Designing a minibinder against the Tol-Pal system protein YbgF

The target is YbgF from Hyphomicrobiales, or possibly one domain of it: MGPQVAALPSSGAPKDLFDLGSGQIQRQDYVAAEQTFRQFLTTYPSDRLVPEATYFLGESLFQRRDYKDAAENFLQVSTKYPNAPRAPEALLRLGQSLAALNEREAACATLGEVDRKYPRASSTVRQAVEREQKRAGC

The starting binder has 84 residues: MAENLSFEELAERAEALAGRYAGSFAKFFRKVAKLLKSKDNPEEAIRELIEEYQNYGSIAFKVKVSMLGFDDVDEFIEWFRKNQ

Structure prediction before any mutation:
């Protein structure tokens, strides 16, 4: 069983919808996951899982190559939920999305912010930042 | 937190950001700092800046605004209205 994204308790129906979306991500059903996490955010906009749902909506869009809308969601995580567990990954994904949009200078600035804002980010995240910086020509 | 800064405090932040980056990001932050230090119509000047950048890559502009410390462009604009 993969890791649970709901580390903190959340009441019934929001958690059930969130878990549905998480399962769709695990199956790589990004069309369904996008729909599920949009529903979560509209139905439960103040729930404790909103930062994680925003991240997974971004990831679903990213995997569908909708980089503009992915970037919007990852940016929202970075600005509104900078202390969320996936905030370092969101900032990395924002940089990747910007690079895919041919926004090289924005991508490079964003990727450079990961180490500054999240000095204790995992080695996986930091290695991915370095790889993306090389790929973008930063 | 940026919504509580003075023009002078935000100008100092913009100068620091300009020193951190290169290219269009450094140029943007230097322009923000210069406009905030101007005593002549800073609200009008920053509105012109926003218009200049909105049309050429709204996500890149949103990233620049977020680095100044605002949640979105509307918060940035309202900050200027409050703090002239």
């Amino acid at each position: 069983m993969g890791p649970q994204v709901a580390a903190l308790p959340s009441s019934g129906a929001p958690k059930d919808l969130f878990d549905l979306g998480s399962g769709q991500i695990q199956r790589q059903d990004y069309v369904a996951a996008e729909q599920t996490f949009r529903q979560f955010l509209t139905t439960y906009p103040s729930d404790r899982l909103v930062p994680e749902a925003t991240y997974f909506l971004g990831e679903s869009l990213f995997q569908r190559r909708d980089y503009k809308d992915a970037a919007e969601n990852f940016l929202q995580v970075s600005t509104k939920y900078p202390n969320a567990p996936r905030a370092p990954e969101a900032l990395l994904r924002l940089g990747q999305s910007l690079a895919a949009l041919n926004e090289r200078e924005a991508a490079c600035a964003t990727l450079g912010e990961v180490d500054r804002k999240y000095p204790r980010a995992s080695s996986t995240v930091r290695q991915a930042v370095e790889r993306e910086q090389k790929r973008a020509g930063c | 937190m940026a919504e509580n800064l003075s023009f002078e405090e935000l100008a100092e932040r913009a100068e620091a950001l300009a020193g951190r980056y290169a290219g269009s990001f450094a140029k943007f932050f230097r322009k923000v700092a210069k406009l905030l230090k101007s005593k002549d119509n800073p609200e009008e000047a920053i509105r012109e800046l926003i218009e200049e950048y909105q049309n050429y890559g709204s996500i890149a502009f949103k990233v620049k605004v977020s680095m100044l410390g605002f949640d979105d462009v509307d918060e940035f604009i309202e900050w200027f209205r409050k703090n002239q």

The site is almost entirely helical. Target A71, L75, L94, L98, A106 and A109 provide a nonpolar surface, accompanied by the acidic side chains of target E72, E103, E105 and E113. Throughout, residues not labelled as the target's belong to the binder.

At the start, helix 4 lays I59 against target A71, E72 and L98, pairs K62 with target E72, and rests M67 on target A109. From helix 2, S24 hydrogen-bonds to target E105, and F25 covers target E105, A106 and A109. Loop residue Y21 lies against target A109 and hydrogen-bonds to target E113. R20, in helix 1, forms a salt bridge with that same glutamate, though it also sits close to the like-charged target R116.

All structures and binding outcomes here are computed, with no experimental measurement behind them. Each step mutates the baseline, meaning the best design so far.

1. Once F25→S/I59→L/S66→G is in the sequence, predicted affinity is far lower. Serine gives up the phenyl ring's packing and only grazes target E105. L59 keeps target A71 and L98, but neither it nor K62 now packs against target E72, while glycine removes a helix 4 side chain that hardly reaches the target. Thinner packing on both helices probably outweighs a new hydrogen bond from Y21 to the backbone of target A109.

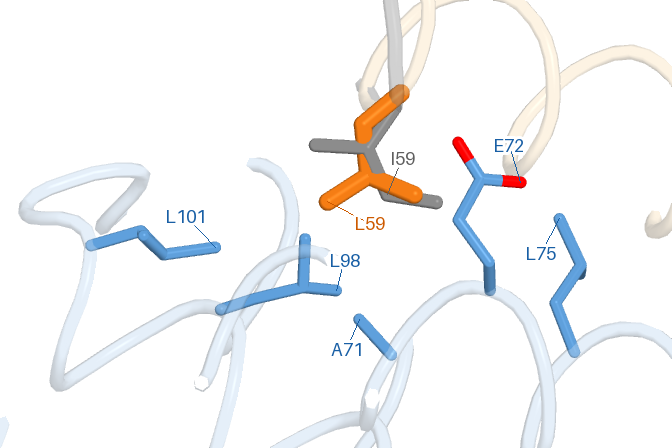
I59→L beside target A71, E72, L75, L98 and L101, with the old side chain gray, the new one orange and the target's residues blue. Each close-up shows one of several predicted models, with close polar atoms joined by dashes; only those that persist from model to model count as bonds in the text.

2. The F25→Y/M67→A variant's modelled affinity seems lower than the baseline's. Tyrosine still covers target A106 and A109 and makes a backbone hydrogen bond with target E105, and V63 picks up target L75. Alanine, however, loses methionine's reach to target A109. That truncation looks the likelier cost, though the mutations are not separated.

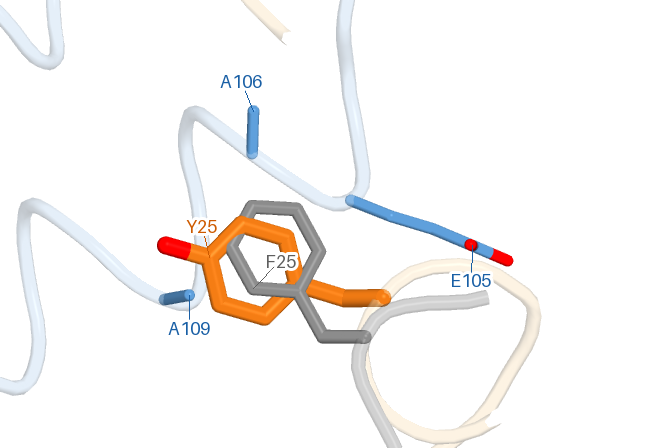
F25→Y with target E105, A106 and A109.

3. F25→M/A60→Y/D71→Q leaves predicted binding basically where it is. Methionine, also large and nonpolar, covers the same residues as phenylalanine. Y60 extends from helix 4 to target L98 and E103, while I59 trades target L98 for L75, so the packing may be largely redistributed. Loop position 71 stays at the fringe, near target T79 and K80.

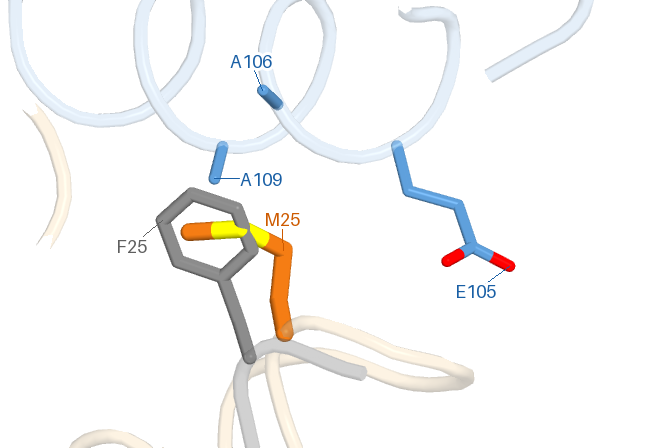
F25→M with target E105, A106 and A109.

4. With I59→R/K62→Q in place, computed affinity falls. The binder adopts a different pose, in which R59 forms a salt bridge with target E113 and lies against target L91 and the like-charged K117. Q62 finds no stable partner. Losing both the nonpolar fit of I59 and the salt bridge to target E72 plausibly removes what holds helix 4 in position.

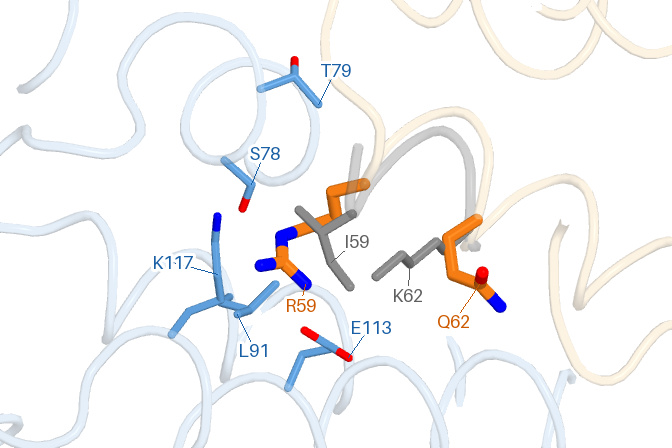
I59→R/K62→Q with target S78, T79, L91, E113 and K117, the old binder superposed on the new pose.

5. The F25→S/S66→G variant appears, in the prediction, to bind more weakly than the baseline. S25 only brushes the surface the ring covers, and K62 again loses its packing on target E72. New contacts from A60 to target E103 and from V63 to target L94 apparently do not compensate. The loss is smaller than in step 1, suggesting that I59→L adds a penalty in that combination.

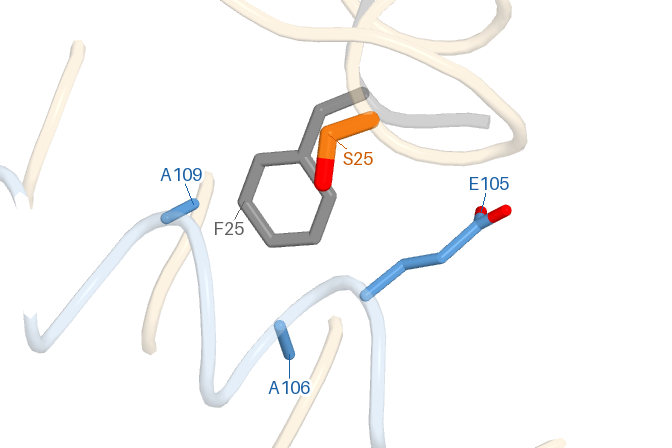
F25→S with target E105, A106 and A109.

6. R20→K/Y21→W/F25→W pushes predicted binding sharply downward. The binder can no longer be placed reliably, so there are no new contacts to read. The original residues supply a salt bridge and a hydrogen bond to target E113 and cover target A109. Two bulky indoles may not fit against that helix, but this is conjecture.

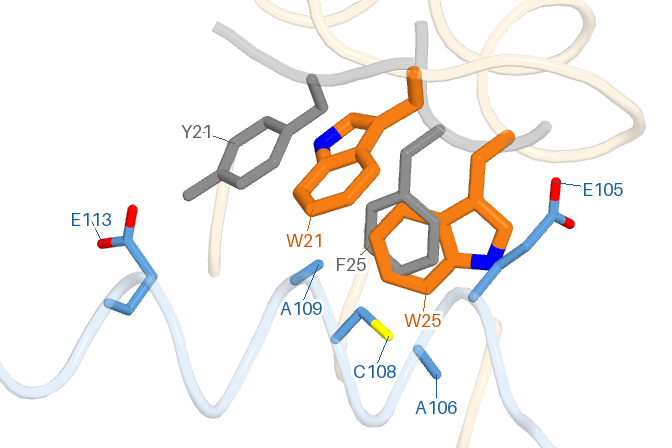
Y21→W/F25→W with target E105, A106, C108, A109 and E113.

7. Once A22→P/K64→Y is in, predicted affinity is higher. On helix 4, a lysine with no lasting contact gives way to a ring lying on target A106, whose small side chain leaves room for it. P22 makes no stable contact but may stiffen its loop, where Y21 now reaches target G112 and the backbone of target E113. V63 gains target L75, while F25 withdraws from target E105 and A106, and M67 from target A109. Both mutations enter the baseline, their separate shares unknown.

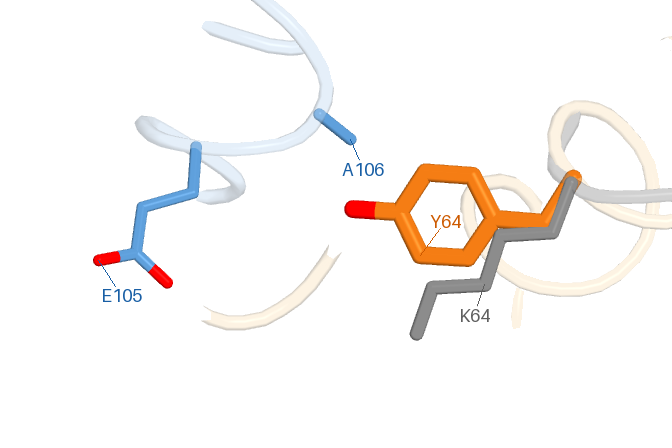
K64→Y with target E105 and A106.

8. The M67→L/D71→K variant's computed affinity seems about the same as the new baseline's. The pose differs, however: M67 lies against target E113, whereas L67 meets target E103 and A106, and position 71 loses its faint contact with target T79. One arrangement apparently substitutes for another, and neither mutation is kept.

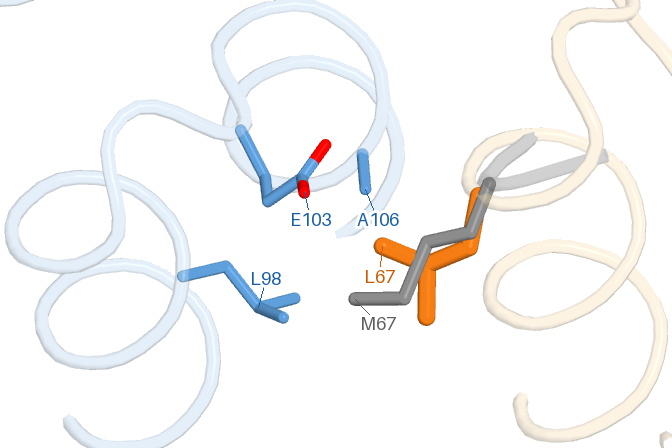
M67→L with target L98, E103 and A106, the old binder superposed on the new pose.

9. I59→L/A60→S moves predicted binding essentially nowhere. Leucine reproduces isoleucine's contacts with target A71, E72 and L98. Serine replaces alanine's packing against target E103 with a hydrogen bond, and V63 slips off target L75. These look like roughly even exchanges, and the baseline stands.

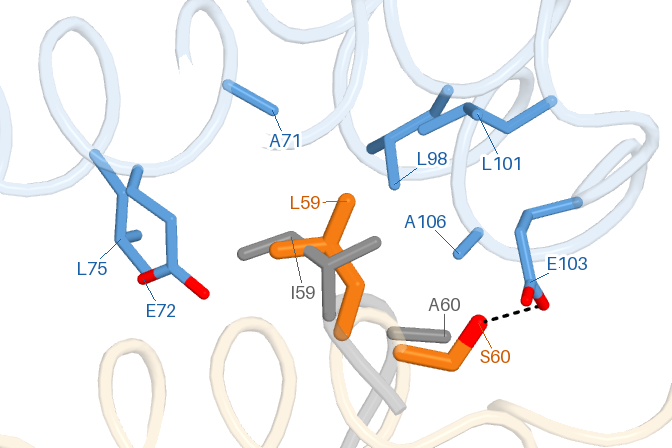
I59→L/A60→S with target residues including A71, E72, L98 and E103.

10. With F25→S/A60→V/S66→G in the sequence, modelled affinity rises. Valine's branched side chain retains target E103 and adds target A106. V63 gains target L98, M67 regains target A109, and D71 makes a backbone hydrogen bond with target T79. S25 and G66 only skim the surface, as in step 5, but here F25 has only target A109 left to lose, so its removal may cost less. Since both V60 and the background differ from that step, valine cannot take sole credit. All three mutations carry forward.

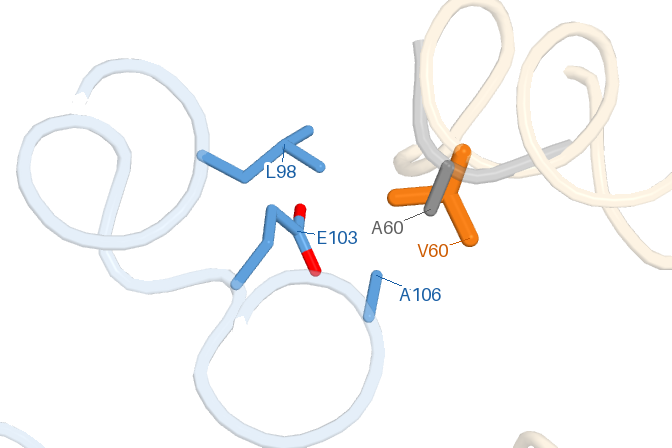
A60→V with target L98, E103 and A106.

11. The Y21→F/K62→R/V63→F variant's predicted affinity comes out far below the baseline's. F21 lacks the hydroxyl, loses the hydrogen bonds to target E113 and retains only target A109. R62 preserves the salt bridge to target E72 but not the packing. F63 reaches target L75, A109 and T110 while leaving target L98, and M67 loses target A109. The missing hydrogen bonds are a plausible cause, as is crowding by the larger side chain at 63.

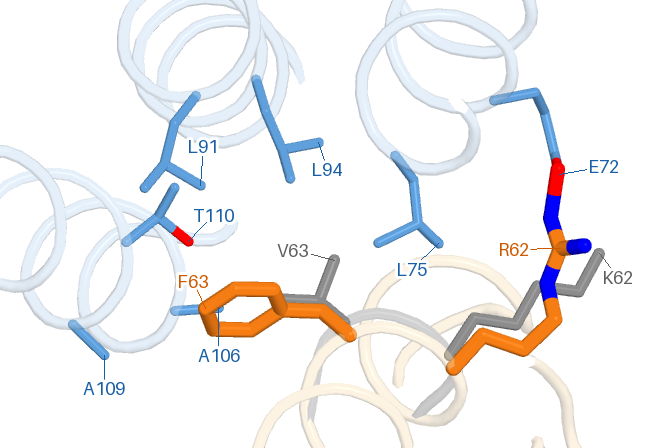
K62→R/V63→F with target residues including E72, L75, L94, A109 and T110.

12. G23→R/V63→T pushes computed binding downward. Threonine is about valine's size, but it brings a hydroxyl among target L75, L94 and L98, and firm packing becomes glancing contact. In the loop, R23 gains contact with target E105 but brings its positive charge close to target R104. Either mismatch could explain the loss.

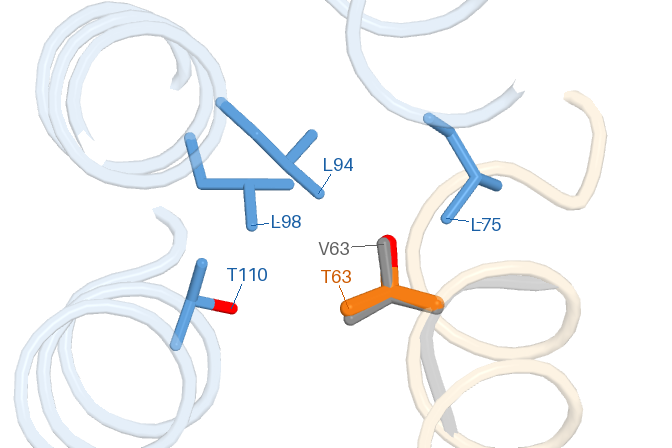
V63→T with target L75, L94, L98 and T110.

13. Once N4→D/L49→F is introduced, expected affinity is higher. Neither position 4, in a loop near the N-terminus, nor position 49, in helix 3, engages the target before or after, and D71 loses its backbone hydrogen bond with target T79. The contacts do not explain the gain, though an effect on the binder's own fold is possible. Both mutations join the baseline.

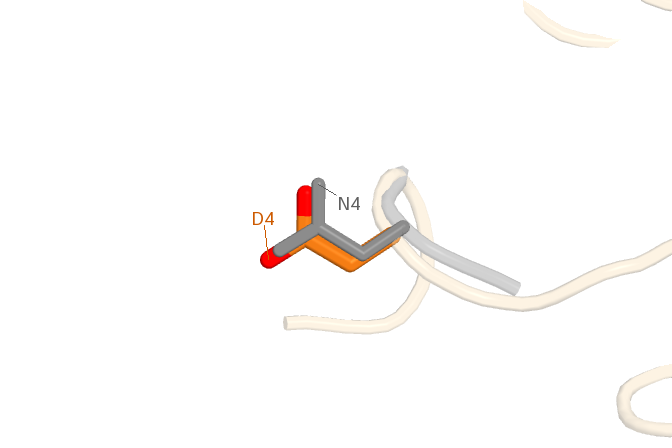
N4→D, with no target residue near enough to be drawn.

14. The A26→S/I59→L/M67→L variant seemingly matches the baseline in predicted affinity. Each leucine inherits its predecessor's partners: target A71, E72 and L98 at position 59, and target A109, T110 and E113 at position 67. S26 stays off the interface. Additions elsewhere, including L17 against target E113, bring no clear benefit, and the variant is set aside.

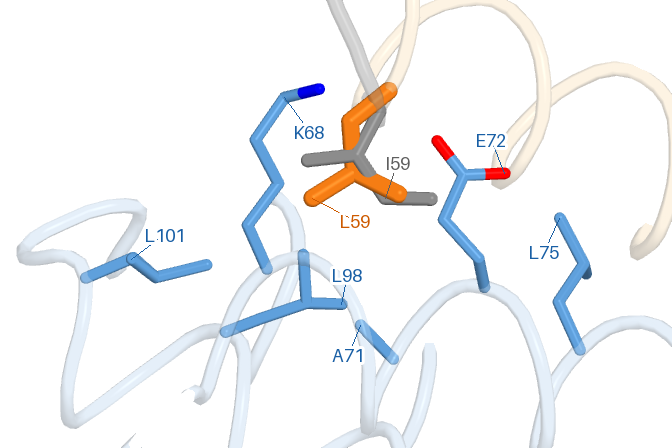
I59→L with target K68, A71, E72, L75, L98 and L101.

15. I59→N/M67→Y drives modelled binding far down, and no trustworthy pose emerges. Asparagine puts a short polar amide where isoleucine meets target A71 and L98, while tyrosine puts a rigid ring where flexible methionine fits against target A109, T110 and E113. Either could unseat helix 4.

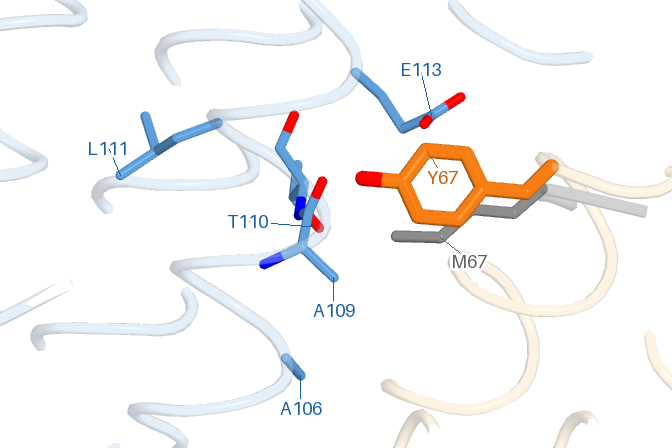
M67→Y with target A106, A109, T110, L111 and E113, the variant superposed on the earlier design's pose.

16. With K34→R/D71→K in place, predicted affinity is about unchanged. Position 34, in helix 2, has no stable target contact either way. K71 exchanges aspartate's contact with target K80 for a backbone hydrogen bond with target T79. The tolerated reversal suggests that charge matters little at this edge, and the baseline is retained.

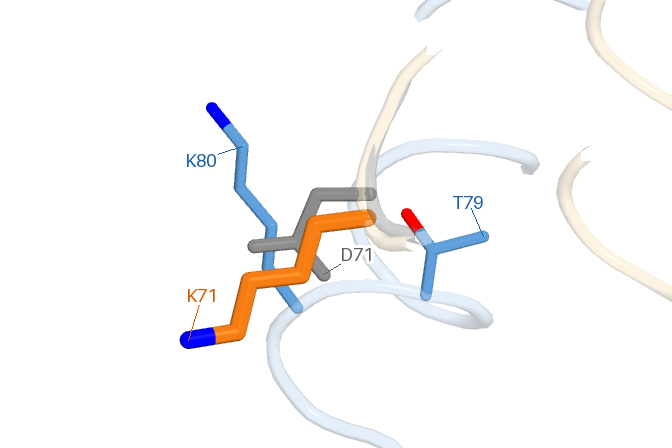
D71→K with target T79 and K80.

17. The S24→D/I59→K/D71→H variant's computed affinity looks much lower than the baseline's. D24 keeps the backbone hydrogen bond with target E105 but sets one carboxylate beside another, and S25 loses its bond to that residue's backbone. K59 abandons target A71, E72 and L98 for target K68. H71 keeps target K80 and hydrogen-bonds to target T79, so repulsion at 24 and lost packing at 59 are the likelier causes.

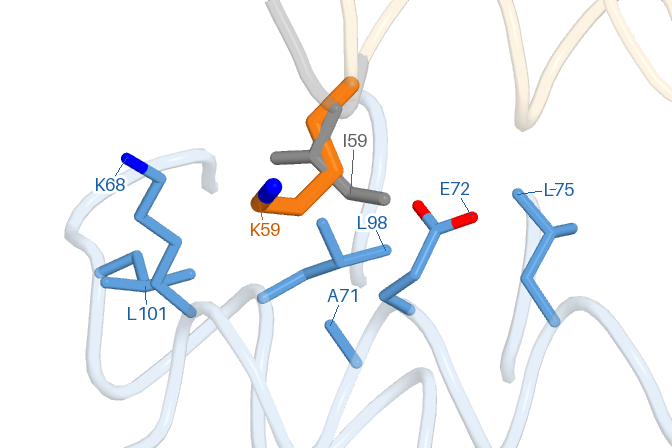
I59→K with target K68, A71, E72, L75, L98 and L101.

18. L10→V/M67→L basically does not shift predicted binding. Position 10, in helix 1, remains outside the interface. L67 holds target A109 and E113 but not T110, while L17 gains target E113 and V63 loses target L75. Leucine again seems an adequate substitute for methionine, but neither mutation is adopted.

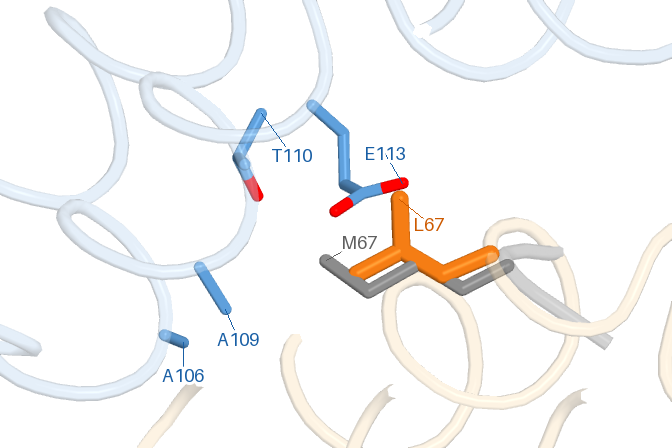
M67→L with target A106, A109, T110 and E113.

The best design comes from step 13, carries N4→D/A22→P/F25→S/L49→F/A60→V/K64→Y/S66→G, and is predicted to bind far better than the start: MAEDLSFEELAERAEALAGRYPGSSAKFFRKVAKLLKSKDNPEEAIREFIEEYQNYGSIVFKVYVGMLGFDDVDEFIEWFRKNQ

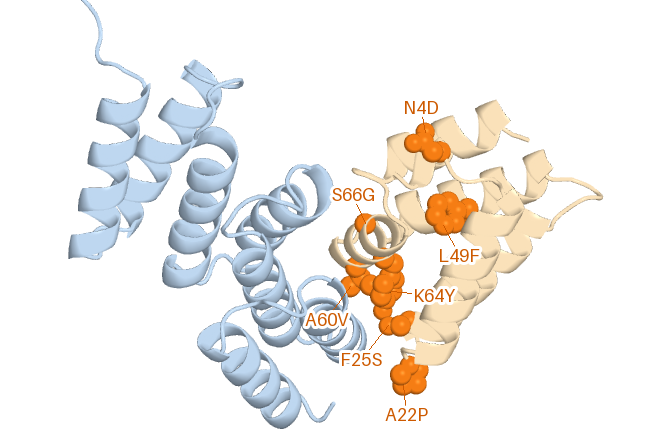
The whole final complex, with the target pale blue, the binder pale orange and the side chains that differ from the start as orange spheres.

For this target, the predictions favor a helix 4 that presents mostly aliphatic side chains of moderate size. They favor isoleucine at 59 against target A71 and L98, valine at 63 among target L75, L94 and L98, and methionine at 67 against target A109, T110 and E113. Leucine appears acceptable at 67, and usually at 59. V60 and Y64 cover target A106, and each arrives as part of a favorable combination. With them present, position 25 can be small, although trimming it in the starting background accompanies losses.

The favored design also gives the target's glutamates polar partners: R20 and Y21 for target E113, S24 and S25 for target E105, and K62 for target E72. Position 71 is comparatively permissive. The predictions disfavor variants with a polar or charged residue at 59, threonine or phenylalanine at 63, alanine or tyrosine at 67, phenylalanine or tryptophan at 21, or a new like charge beside target R104 or E105. Each of these is seen only alongside other mutations, so the warnings apply most firmly to the combinations tried.